# Reading an Antibody Interface on a DUF192 Protein

The most distinctive residue of this site is a phenylalanine in a loop, with a methionine before it and two arginines after it. A binder here must cover greasy surface right beside positive charge. The target is a DUF192 domain-containing protein from Archaea.

Target sequence: MPHILKYNGMAIAENIEFARTVVSQTLGLMFRRHIPPGYAMVFVLRKPSSVNVHMLFMRFPIDVIFLNNEKKIAGLSRLNPWTGHKAMKNIKYVIETHAGSIERYDLSIGGQMEFEDI

That phenylalanine is Phe31, flanked by Met30, Arg32 and Arg33. Phe57, Leu56 and Trp82 add more nonpolar surface nearby.

The binder is an antibody Fv, with chains VH and VL, each numbered sequentially from its first residue.

Starting design: VH: EVKLVESGGGLVKPGGSLKLSCAASGFTFSSHIMSWVRQTPEKRLEWVVSISPGNGAAYLDSVKGRFTVSRDNARNILYLQMTSLRSEDTAMYFCARLYININLGIIGTDVWGAGTSVTVSS VL: DVLMTQTPLSLPVSLGDQASISCRSSQTLNKKSPFLLLDWFLQKPGQSPKLLIYKASNRASGVPDRFSGSGSGTDFTLKISRVEAEDLGVYYCFQMNFLPFTFGGGTKLEIK

Predicted structure:
């Protein structure tokens, strides 16, 4: 269990995959039927950038957490398969996780996320 | 300069196994959806499987449970492990890249390898 | 599964002719998606398929402007304004709006 994603001292994901991308890309969860409990995918950008998240080829809804360079929440969205879309500026990290996580952990804009960066 | 090179095809008996490889170069392999597409002797094209950068995969129903796609992002290699092969699996197998750039409005299967031949015959 | 039906199966032409190839899907491709994922490929003899058109109407990089794609819903058309020798081969349509992704049966463009 090499990485834990925390919010306000709470572990919200213990099964973390990191992803990097050079080109604006879709979600790494495309084609999957489901994700395991405690799962999150964390996209790490080279520098704060404009991001454009879309749900092409997704099979289930997800919650998406947009973080700035300080790992503070700059945006939150629930995205549905195919039609879901969200663009944000000045984003360093994008977190994809179970739909319902925003409400379950009371995530809010300006909140601090904690995880070891790679 | 973008290239995809397949290998590992051959002649195999029904029930046998083969593992195909696709070596990719000239692009950031780890950021792209990759696909296997096959062409039957009758020249019919058939999508077999696609795999996301995050290893999510979708398969043609007739190959589910028999074929497993995987990728080695460190070495830029796409694999297709085929087991329980049937005569209807006889085809040329192509590796292909599904390129997506939403900012430029591009979504297409834009690069194909030359293929590797699989023959399943008694 | 979405069946993709191409017509004609064979299209004999003289060089310089206009050519029109039809692809019809068994259901509407883009009603629940912001993307119409309908591609056209050309496979020349002895070669792998090459992307000509993506998203029904967009030419891929390096594809001459004599190729054009159109259509929506269930009916899609590839047109070649003046056929050249390098255009001969088999054309396939391909949809990615529904799993499994499916190809049309192909249309052979050949010299009459």
């Amino acid at each position: 269990m090499p990485h834990i994603l925390k919010y306000n001292g709470m572990a919200i994901a213990e099964n973390i995959e990191f992803a990097r991308t050079v080109v604006s890309q879709t979600l790494g969860l495309m084609f999957r039927r489901h994700i395991p409990p405690g799962y999150a995918m964390v996209f790490v950008l080279r520098k704060p950038s404009s991001v454009n998240v879309h749900m092409l080829f997704m099979r289930f809804p997800i919650d998406v957490i947009f973080l700035n360079n300080e790992k503070k929440i700059a945006g939150l969205s629930r995205l549905n398969p195919w039609t879901g879309h969200k663009a944000m500026k000045n984003i360093k990290y994008v977190i994809e996780t179970h739909a319902g996580s925003i409400e379950r952990y009371d995530l809010s804009i300006g909140g601090q996320m904690e995880f070891e960066d790679i | 300069e973008v290239k995809l090179v397949e290998s590992g095809g051959g002649l195999v008996k029904p029930g046998g196994s083969l593992k195909l490889s696709c070596a990719a170069s000239g692009f950031t392999f780890s950021s792209h959806i990759m696909s296997w597409v096959r062409q039957t002797p009758e020249k019919r094209l058939e999508w077999v499987v696609s795999i996301s950068p995050g290893n999510g995969a979708a398969y043609l129903d007739s190959v589910k449970g028999r074929f497993t796609v995987s990728r080695d992002n460190a070495r830029n290699i796409l694999y297709l492990q085929m087991t329980s092969l049937r005569s209807e699996d006889t085809a040329m197998y192509f590796c292909a890249r599904l390129y997506i750039n939403i900012n430029l409005g591009i979504i297409g299967t834009d690069v194909w390898g030359a293929g590797t031949s699989v023959t399943v015959s008694s | 599964d979405v069946l993709m039906t191409q017509t004609p199966l064979s299209l004999p032409v003289s060089l310089g002719d206009q050519a029109s190839i039809s692809c019809r899907s068994s259901q509407t491709l883009n009603k629940k998606s912001p993307f119409l994922l309908l591609d056209w490929f050309l496979q020349k003899p002895g070669q792998s398929p090459k992307l000509l058109i993506y998203k029904a109407s967009n030419r891929a990089s390096g594809v001459p402007d004599r190729f054009s794609g159109s259509g929506s819903g269930t009916d899609f058309t590839l047109k070649i304004s003046r056929v050249e020798a390098e255009d001969l081969g088999v054309y396939y349509c391909f949809q990615m709006n529904f799993l499994p992704f499916t190809f049309g049966g192909g249309t052979k463009l050949e010299i009459k």

At the start, VH Ile33, Ser50 and Ala58 and VL Phe101 all touch Phe31, while VL Ser33, Pro34 and Leu37 line Trp82. Structures here are modelled, and whether a substitution helps, hurts or leaves binding unchanged is likewise a computed judgment, not a measurement.

## 1. VH Gly56→Tyr + VL Phe101→Trp

This candidate enlarges a CDR-H2 glycine and swaps one CDR-L3 aromatic for a bigger one. It underperforms the starting design in silico by a wide margin, so the start remains the best design so far. Gly56 only grazes Met30, Phe31 and Arg32, while Phe101 packs against Phe31 and Phe57. With both changed, the model finds no reliable placement on the target. Added bulk may be hard to fit here, but the pair leaves the blame unassigned.

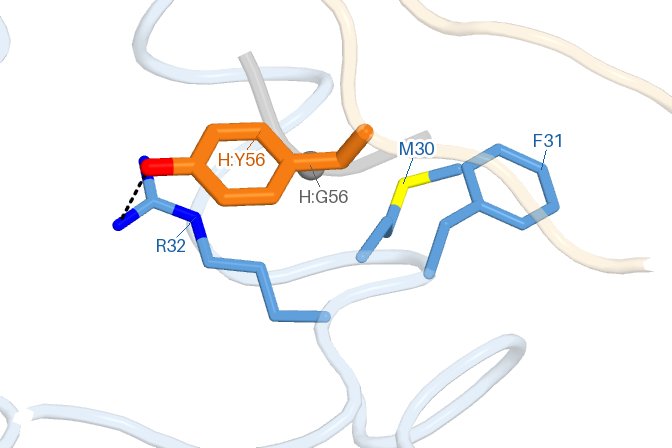
VH Gly56→Tyr beside target residues Met30, Phe31 and Arg32, with the old side chain in gray, the new one in orange and the target in blue. These views use one predicted model apiece and draw its polar contacts as dashes; some don't hold up in repeat predictions, and the text doesn't count them.

## 2. VH Ile51→Asn + VH Ile102→Lys

Two isoleucines, one in CDR-H2 and one in CDR-H3, become polar or charged. The candidate is far less likely to bind, by the model, and is dropped. Ile51 makes slight contact with Phe31, and Ile102 packs against His54. The variant's docking is no longer predicted with confidence. Losing nonpolar side chains is a plausible cause, though the two effects cannot be separated.

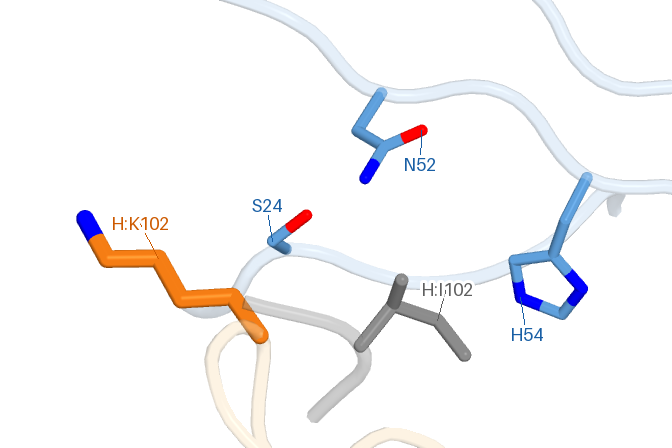
VH Ile102→Lys, laid onto the earlier design's pose, near target residues Ser24, Asn52 and His54.

## 3. VH Ile33→Val + VH Ser50→Pro

These substitutions trim a CDR-H1 side chain and put a proline in CDR-H2. Together they are computed to be neutral, and the best design so far stays in place. Val33 still covers Met30 and Phe31 but gives up Phe57; Pro50 keeps Ser50's contact with Phe31. Elsewhere, VH Ser52 and VL Leu99 gain contact with Phe31, and VH Ile102 gains Leu56. These gains may offset the lost one.

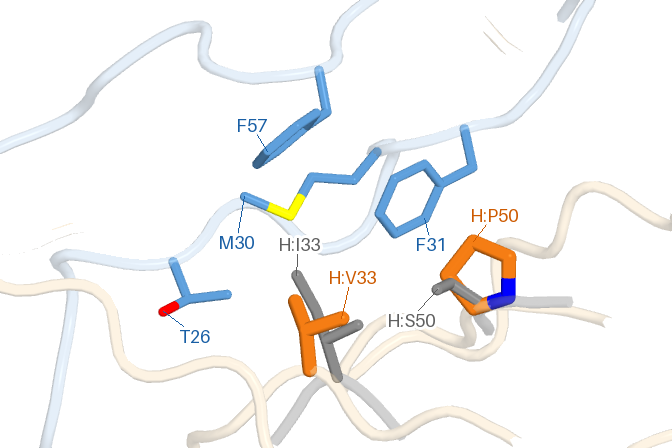
VH Ile33→Val and Ser50→Pro around target residues Met30, Phe31 and Phe57, with Thr26 nearby.

## 4. VH Ala57→Leu + VL Pro34→Glu + VL Asn97→Asp

Here a CDR-H2 alanine grows, while CDR-L1 and CDR-L3 each gain an acid. The combination is computed to be strongly unfavorable and is not kept. Ala57 lightly touches Met30 and Phe31; Pro34 packs against Trp82, which Asn97 only brushes. The model cannot settle the variant on the target. Negative charge may suit the nonpolar face of Trp82 poorly, but Leu57 could also contribute.

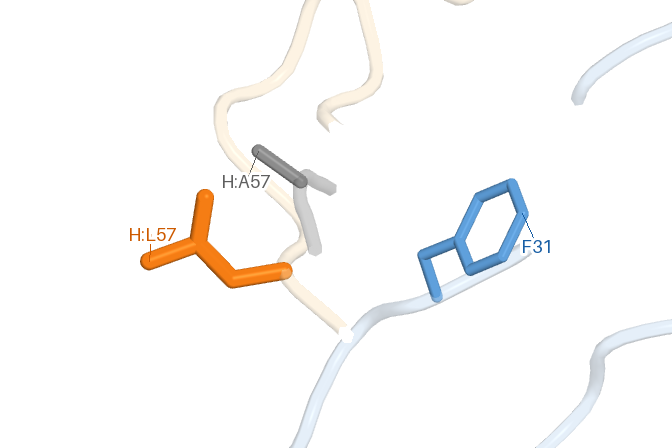
VH Ala57→Leu next to target residue Phe31.

## 5. VH Leu104→Lys + VH Gly105→Asp + VL Phe35→Tyr

Two CDR-H3 residues become charged, and a CDR-L1 phenylalanine gains a hydroxyl. This candidate outperforms the best design so far in silico, and all three substitutions are carried forward. Positions 104 and 105 have no steady target contact before or after, and Tyr35 packs against Leu56 just as Phe35 did. The contacts therefore do not explain the gain.

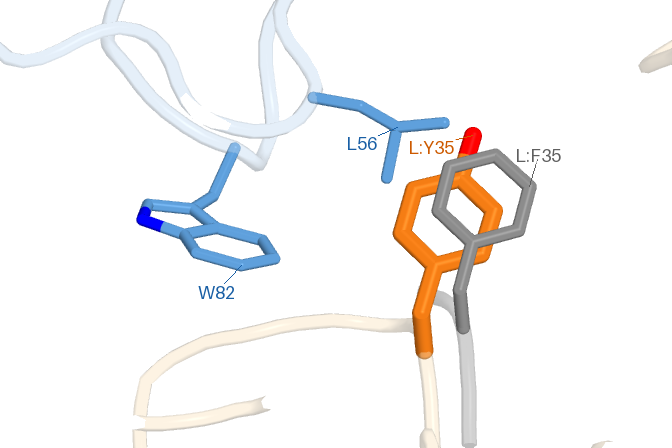
VL Phe35→Tyr near target residues Leu56 and Trp82.

## 6. VH Ile33→Val + VH Gly56→Arg + VL Tyr35→Leu

The new best design is now tested with a smaller CDR-H1 residue, an arginine in CDR-H2 and a leucine in CDR-L1. By the model, it is much less likely to bind, and nothing is carried forward. Before the change, Ile33 covers Met30, Phe31 and Phe57, Gly56 skims the Met30–Arg32 stretch, and Tyr35 rests on Leu56. Afterward, no trustworthy pose emerges. Arg56 would bring positive charge toward Arg32 and Arg33, so repulsion is a reasonable suspicion, not an isolated cause.

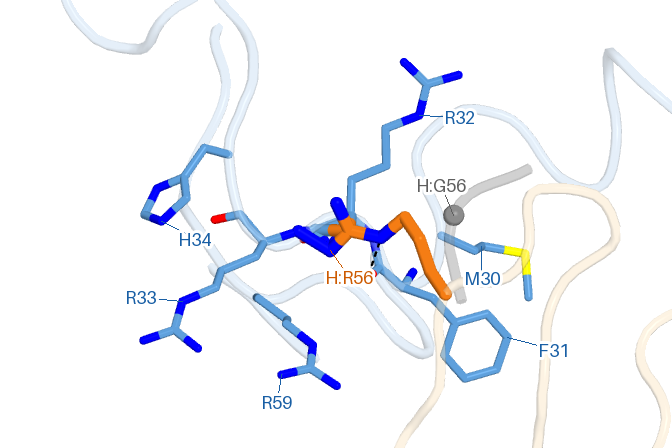
VH Gly56→Arg near target residues Met30, Phe31, Arg32, Arg33, His34 and Arg59.

## 7. VH Gly54→Tyr + VL Met96→Leu

A CDR-H2 glycine becomes a large aromatic, and a CDR-L3 methionine becomes leucine. The pair is computed to be favorable and becomes the best design so far. Tyr54 packs against Ala19, Gly28, Met41 and Phe43, while its backbone keeps the hydrogen bond to Arg32. Leu96 touches Phe57 more loosely than Met96 did, with slight contact to Trp82. The new nonpolar coverage from Tyr54 probably helps, though the two substitutions were not separated.

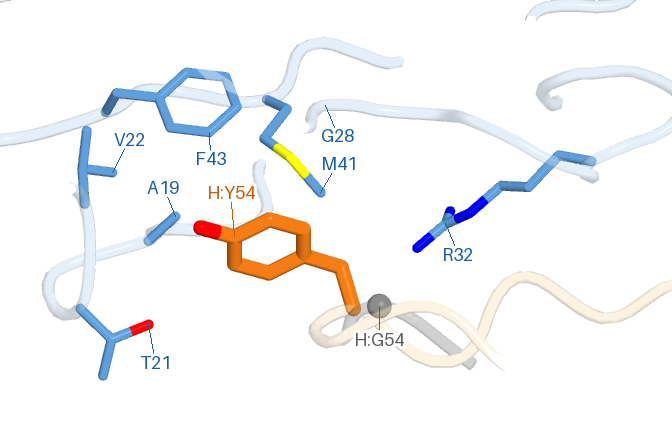
VH Gly54→Tyr among target residues Ala19, Gly28, Arg32, Met41 and Phe43, with Thr21 and Val22 nearby.

## 8. VH Ile33→Met + VH Ser52→Arg + VH Tyr54→Trp

All three substitutions enlarge or lengthen side chains in CDR-H1 and CDR-H2. The result underperforms heavily in silico, and the best design so far is unchanged. Ser52 packs against Met30, next to Ile33's contacts and Tyr54's pocket. The variant has no dependable predicted pose. Arg52 adds bulk and positive charge near an arginine-bearing loop, which may hurt, but Met33 and Trp54 remain possible contributors.

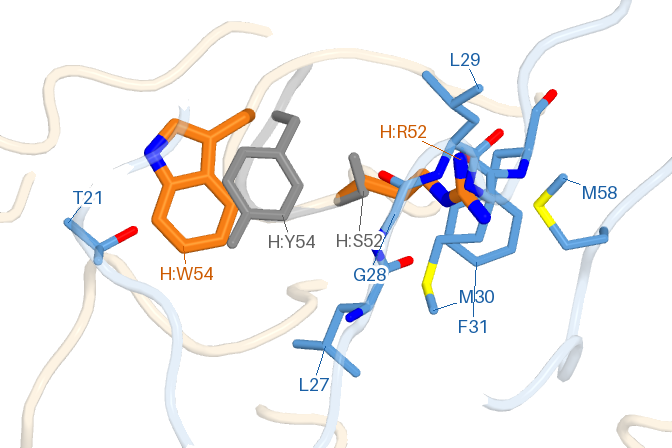
VH Ser52→Arg and Tyr54→Trp, laid onto the earlier design's pose, near target residues Thr21, Leu27, Gly28, Leu29, Met30, Phe31 and Met58.

## 9. VH Ser30→Lys + VH Ser50→Ile

A CDR-H1 serine becomes lysine, and a CDR-H2 serine becomes a bulky isoleucine. This candidate is far less likely to bind, by the model, and is set aside. Residue 30 lacks steady contact either way, and Ile50 still packs against Phe31. Around them, Ile33 loses Phe57, Tyr54 loses Phe43 and Ala58 loses Phe31, while Ser31 gains Val23 and Ile33 gains Leu27. The larger Ile50 may disturb its neighbors.

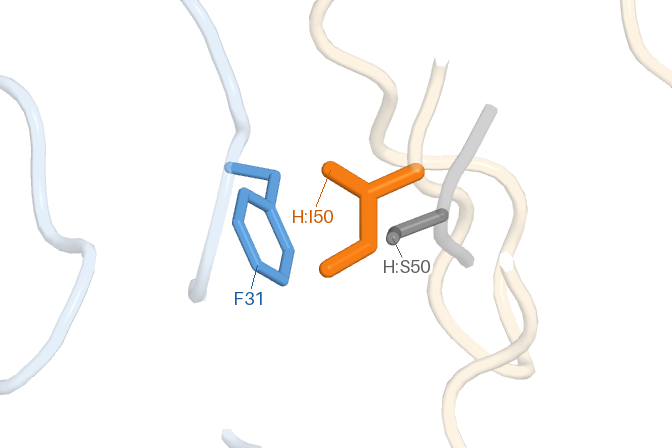
VH Ser50→Ile against target residue Phe31.

## 10. VH Tyr54→Asp + VL Ser33→Asp + VL Leu96→Met

Aspartates enter CDR-H2 and CDR-L1, and CDR-L3 returns to methionine. The combination is computed to be very unfavorable, leaving the best design so far in place. Tyr54 had its nonpolar pocket, Ser33 its contact with Trp82, and Leu96 only light contacts with Phe57 and Trp82. The modelled complex loses its dependable pose. A short, charged Asp54 is a poor substitute for Tyr54's nonpolar packing, a likely but unisolated problem.

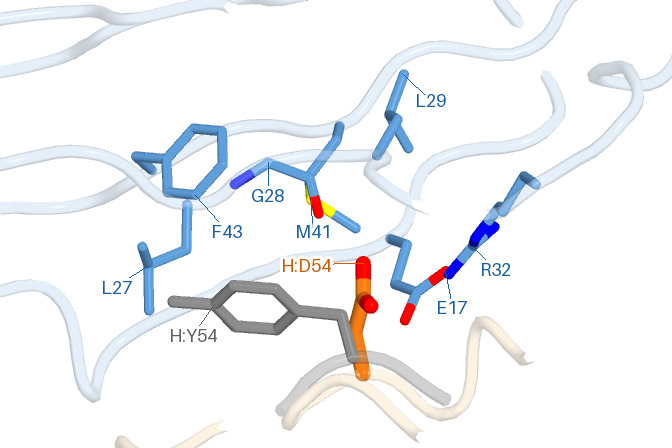
VH Tyr54→Asp, laid onto the earlier design's pose, near target residues Glu17, Leu27, Gly28, Leu29, Arg32, Met41 and Phe43.

## 11. VH Tyr54→Leu + VL Tyr35→Arg

Leucine replaces the CDR-H2 tyrosine, and arginine replaces the one in CDR-L1. The candidate performs on a par with the best design so far in silico and does not displace it. Leu54 retains contact with Ala19, Gly28, Met41 and Phe43, plus the backbone hydrogen bond to Arg32. Arg35 touches Leu56 only weakly, while VH Ile100 gains contact there. Nonpolar size may matter more at position 54 than aromaticity.

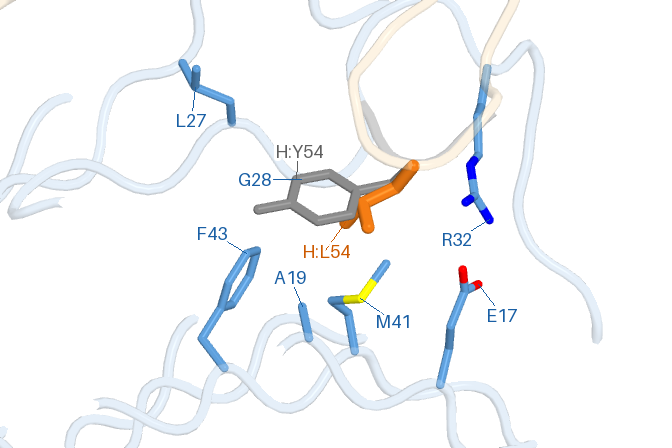
VH Tyr54→Leu among target residues Glu17, Ala19, Leu27, Gly28, Arg32, Met41 and Phe43.

## 12. VH Ser30→Thr + VL Tyr35→Phe + VL Leu96→His

These substitutions make small changes in CDR-H1 and CDR-L1 and a polar one in CDR-L3. Predicted binding is essentially unchanged, so none is adopted. Thr30 still lacks steady contact, Phe35 keeps Leu56, and His96 touches Phe57 and Trp82 as lightly as Leu96 did. VH Ile100 also gains Leu56. Such similar contacts fit a neutral result.

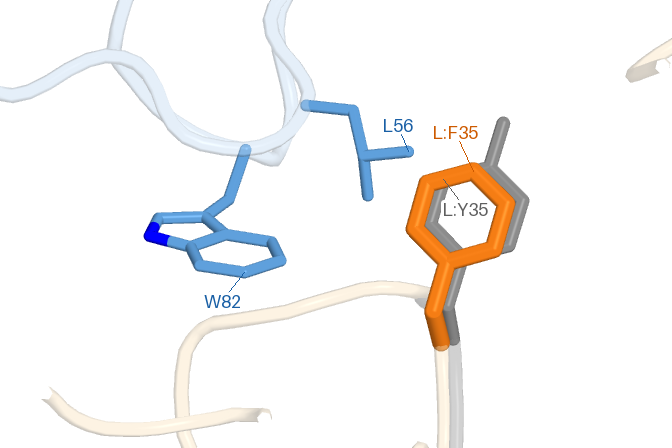
VL Tyr35→Phe near target residues Leu56 and Trp82.

## 13. VH Ile33→Val + VH Asn103→Asp + VL Asn30→Ser

Valine returns to CDR-H1, alongside an acid in CDR-H3 and a serine in CDR-L1. This candidate is more likely to bind, by the model, and all three substitutions are carried forward. Val33 keeps Met30 and Phe31 but loses Phe57, while VL Leu96 now packs against Phe57. Asp103 retains only faint contact with Asn52, having lost Ser24 and Gln25; residue 30 has no steady contact. The contacts do not show which substitution drives the gain.

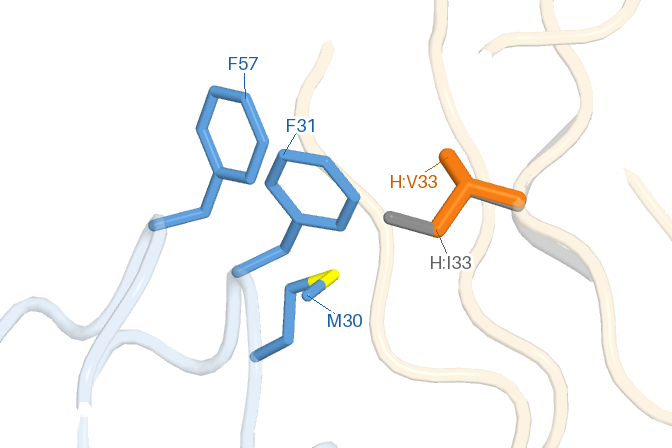
VH Ile33→Val near target residues Met30, Phe31 and Phe57.

## 14. VH Ser50→Asn + VL Pro34→Asn + VL Leu96→Ser

Three polar side chains enter CDR-H2, CDR-L1 and CDR-L3. The candidate falls far behind the best design so far in silico and is not adopted. Ser50 packs against Phe31, Pro34 against Trp82 and Thr83, and Leu96 against Phe57. No credible placement survives in the model. Reduced nonpolar packing, especially at Pro34 and Leu96, is a plausible reason, but the three changes arrive together.

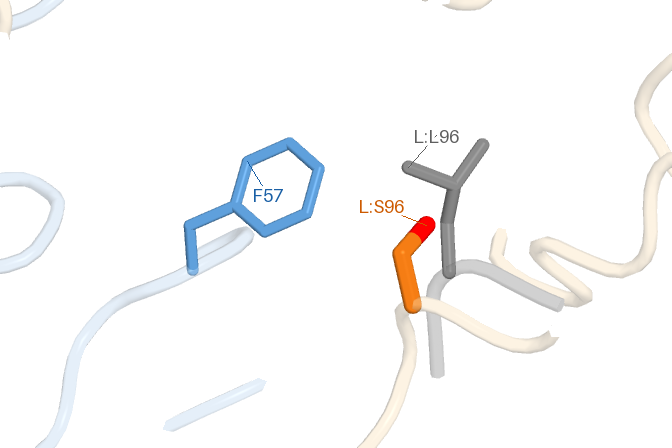
VL Leu96→Ser near target residue Phe57.

## The final design

The overall best is the candidate from section 13, predicted to be a large improvement over the start.

Final design: VH: EVKLVESGGGLVKPGGSLKLSCAASGFTFSSHVMSWVRQTPEKRLEWVVSISPYNGAAYLDSVKGRFTVSRDNARNILYLQMTSLRSEDTAMYFCARLYINIDKDIIGTDVWGAGTSVTVSS VL: DVLMTQTPLSLPVSLGDQASISCRSSQTLSKKSPYLLLDWFLQKPGQSPKLLIYKASNRASGVPDRFSGSGSGTDFTLKISRVEAEDLGVYYCFQLNFLPFTFGGGTKLEIK

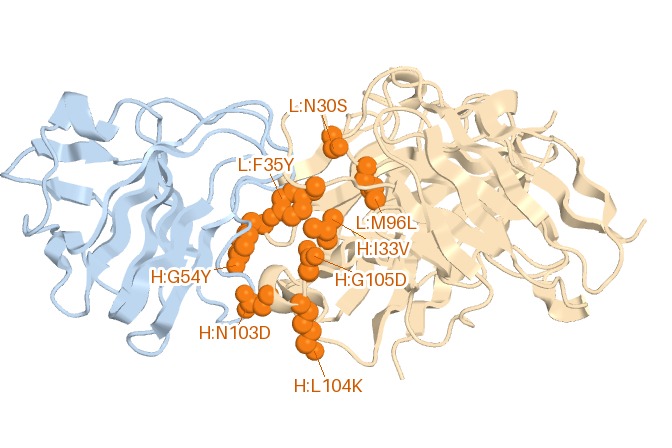
The whole final complex, with the target in pale blue, the binder in pale orange and side chains that differ from the start as orange spheres.

## What this target wants from a binder

The predictions favor nonpolar coverage of Met30, Phe31, Leu56, Phe57 and Trp82. At VH33, a medium-sized aliphatic works: valine is accepted in two backgrounds, although the failed combination with Arg56 shows it cannot rescue every partner. At VH54, tyrosine or leucine fills the surface around Ala19, Gly28, Met41 and Phe43; aspartate and tryptophan appear only in failed combinations.

VH50 seems to need a compact fit against Phe31. Serine and proline are tolerated, while isoleucine and asparagine occur in poor candidates. VH56 is best left as glycine on present evidence, since both tyrosine and arginine coincide with failure. Extra positive charge near Arg32 and Arg33 deserves caution.

On VL, keeping Pro34 against Trp82 is the safer choice, as both polar replacements accompany large losses. VL35 is forgiving: phenylalanine, tyrosine and even arginine appear in viable predictions. At VL96, leucine gives useful contact with Phe57 in the final design; histidine is tolerated in an earlier background, while serine sits in a failed combination. VH Ile102, VH Ser52 and VL Phe101 are also sensible to preserve, though their individual importance remains untested.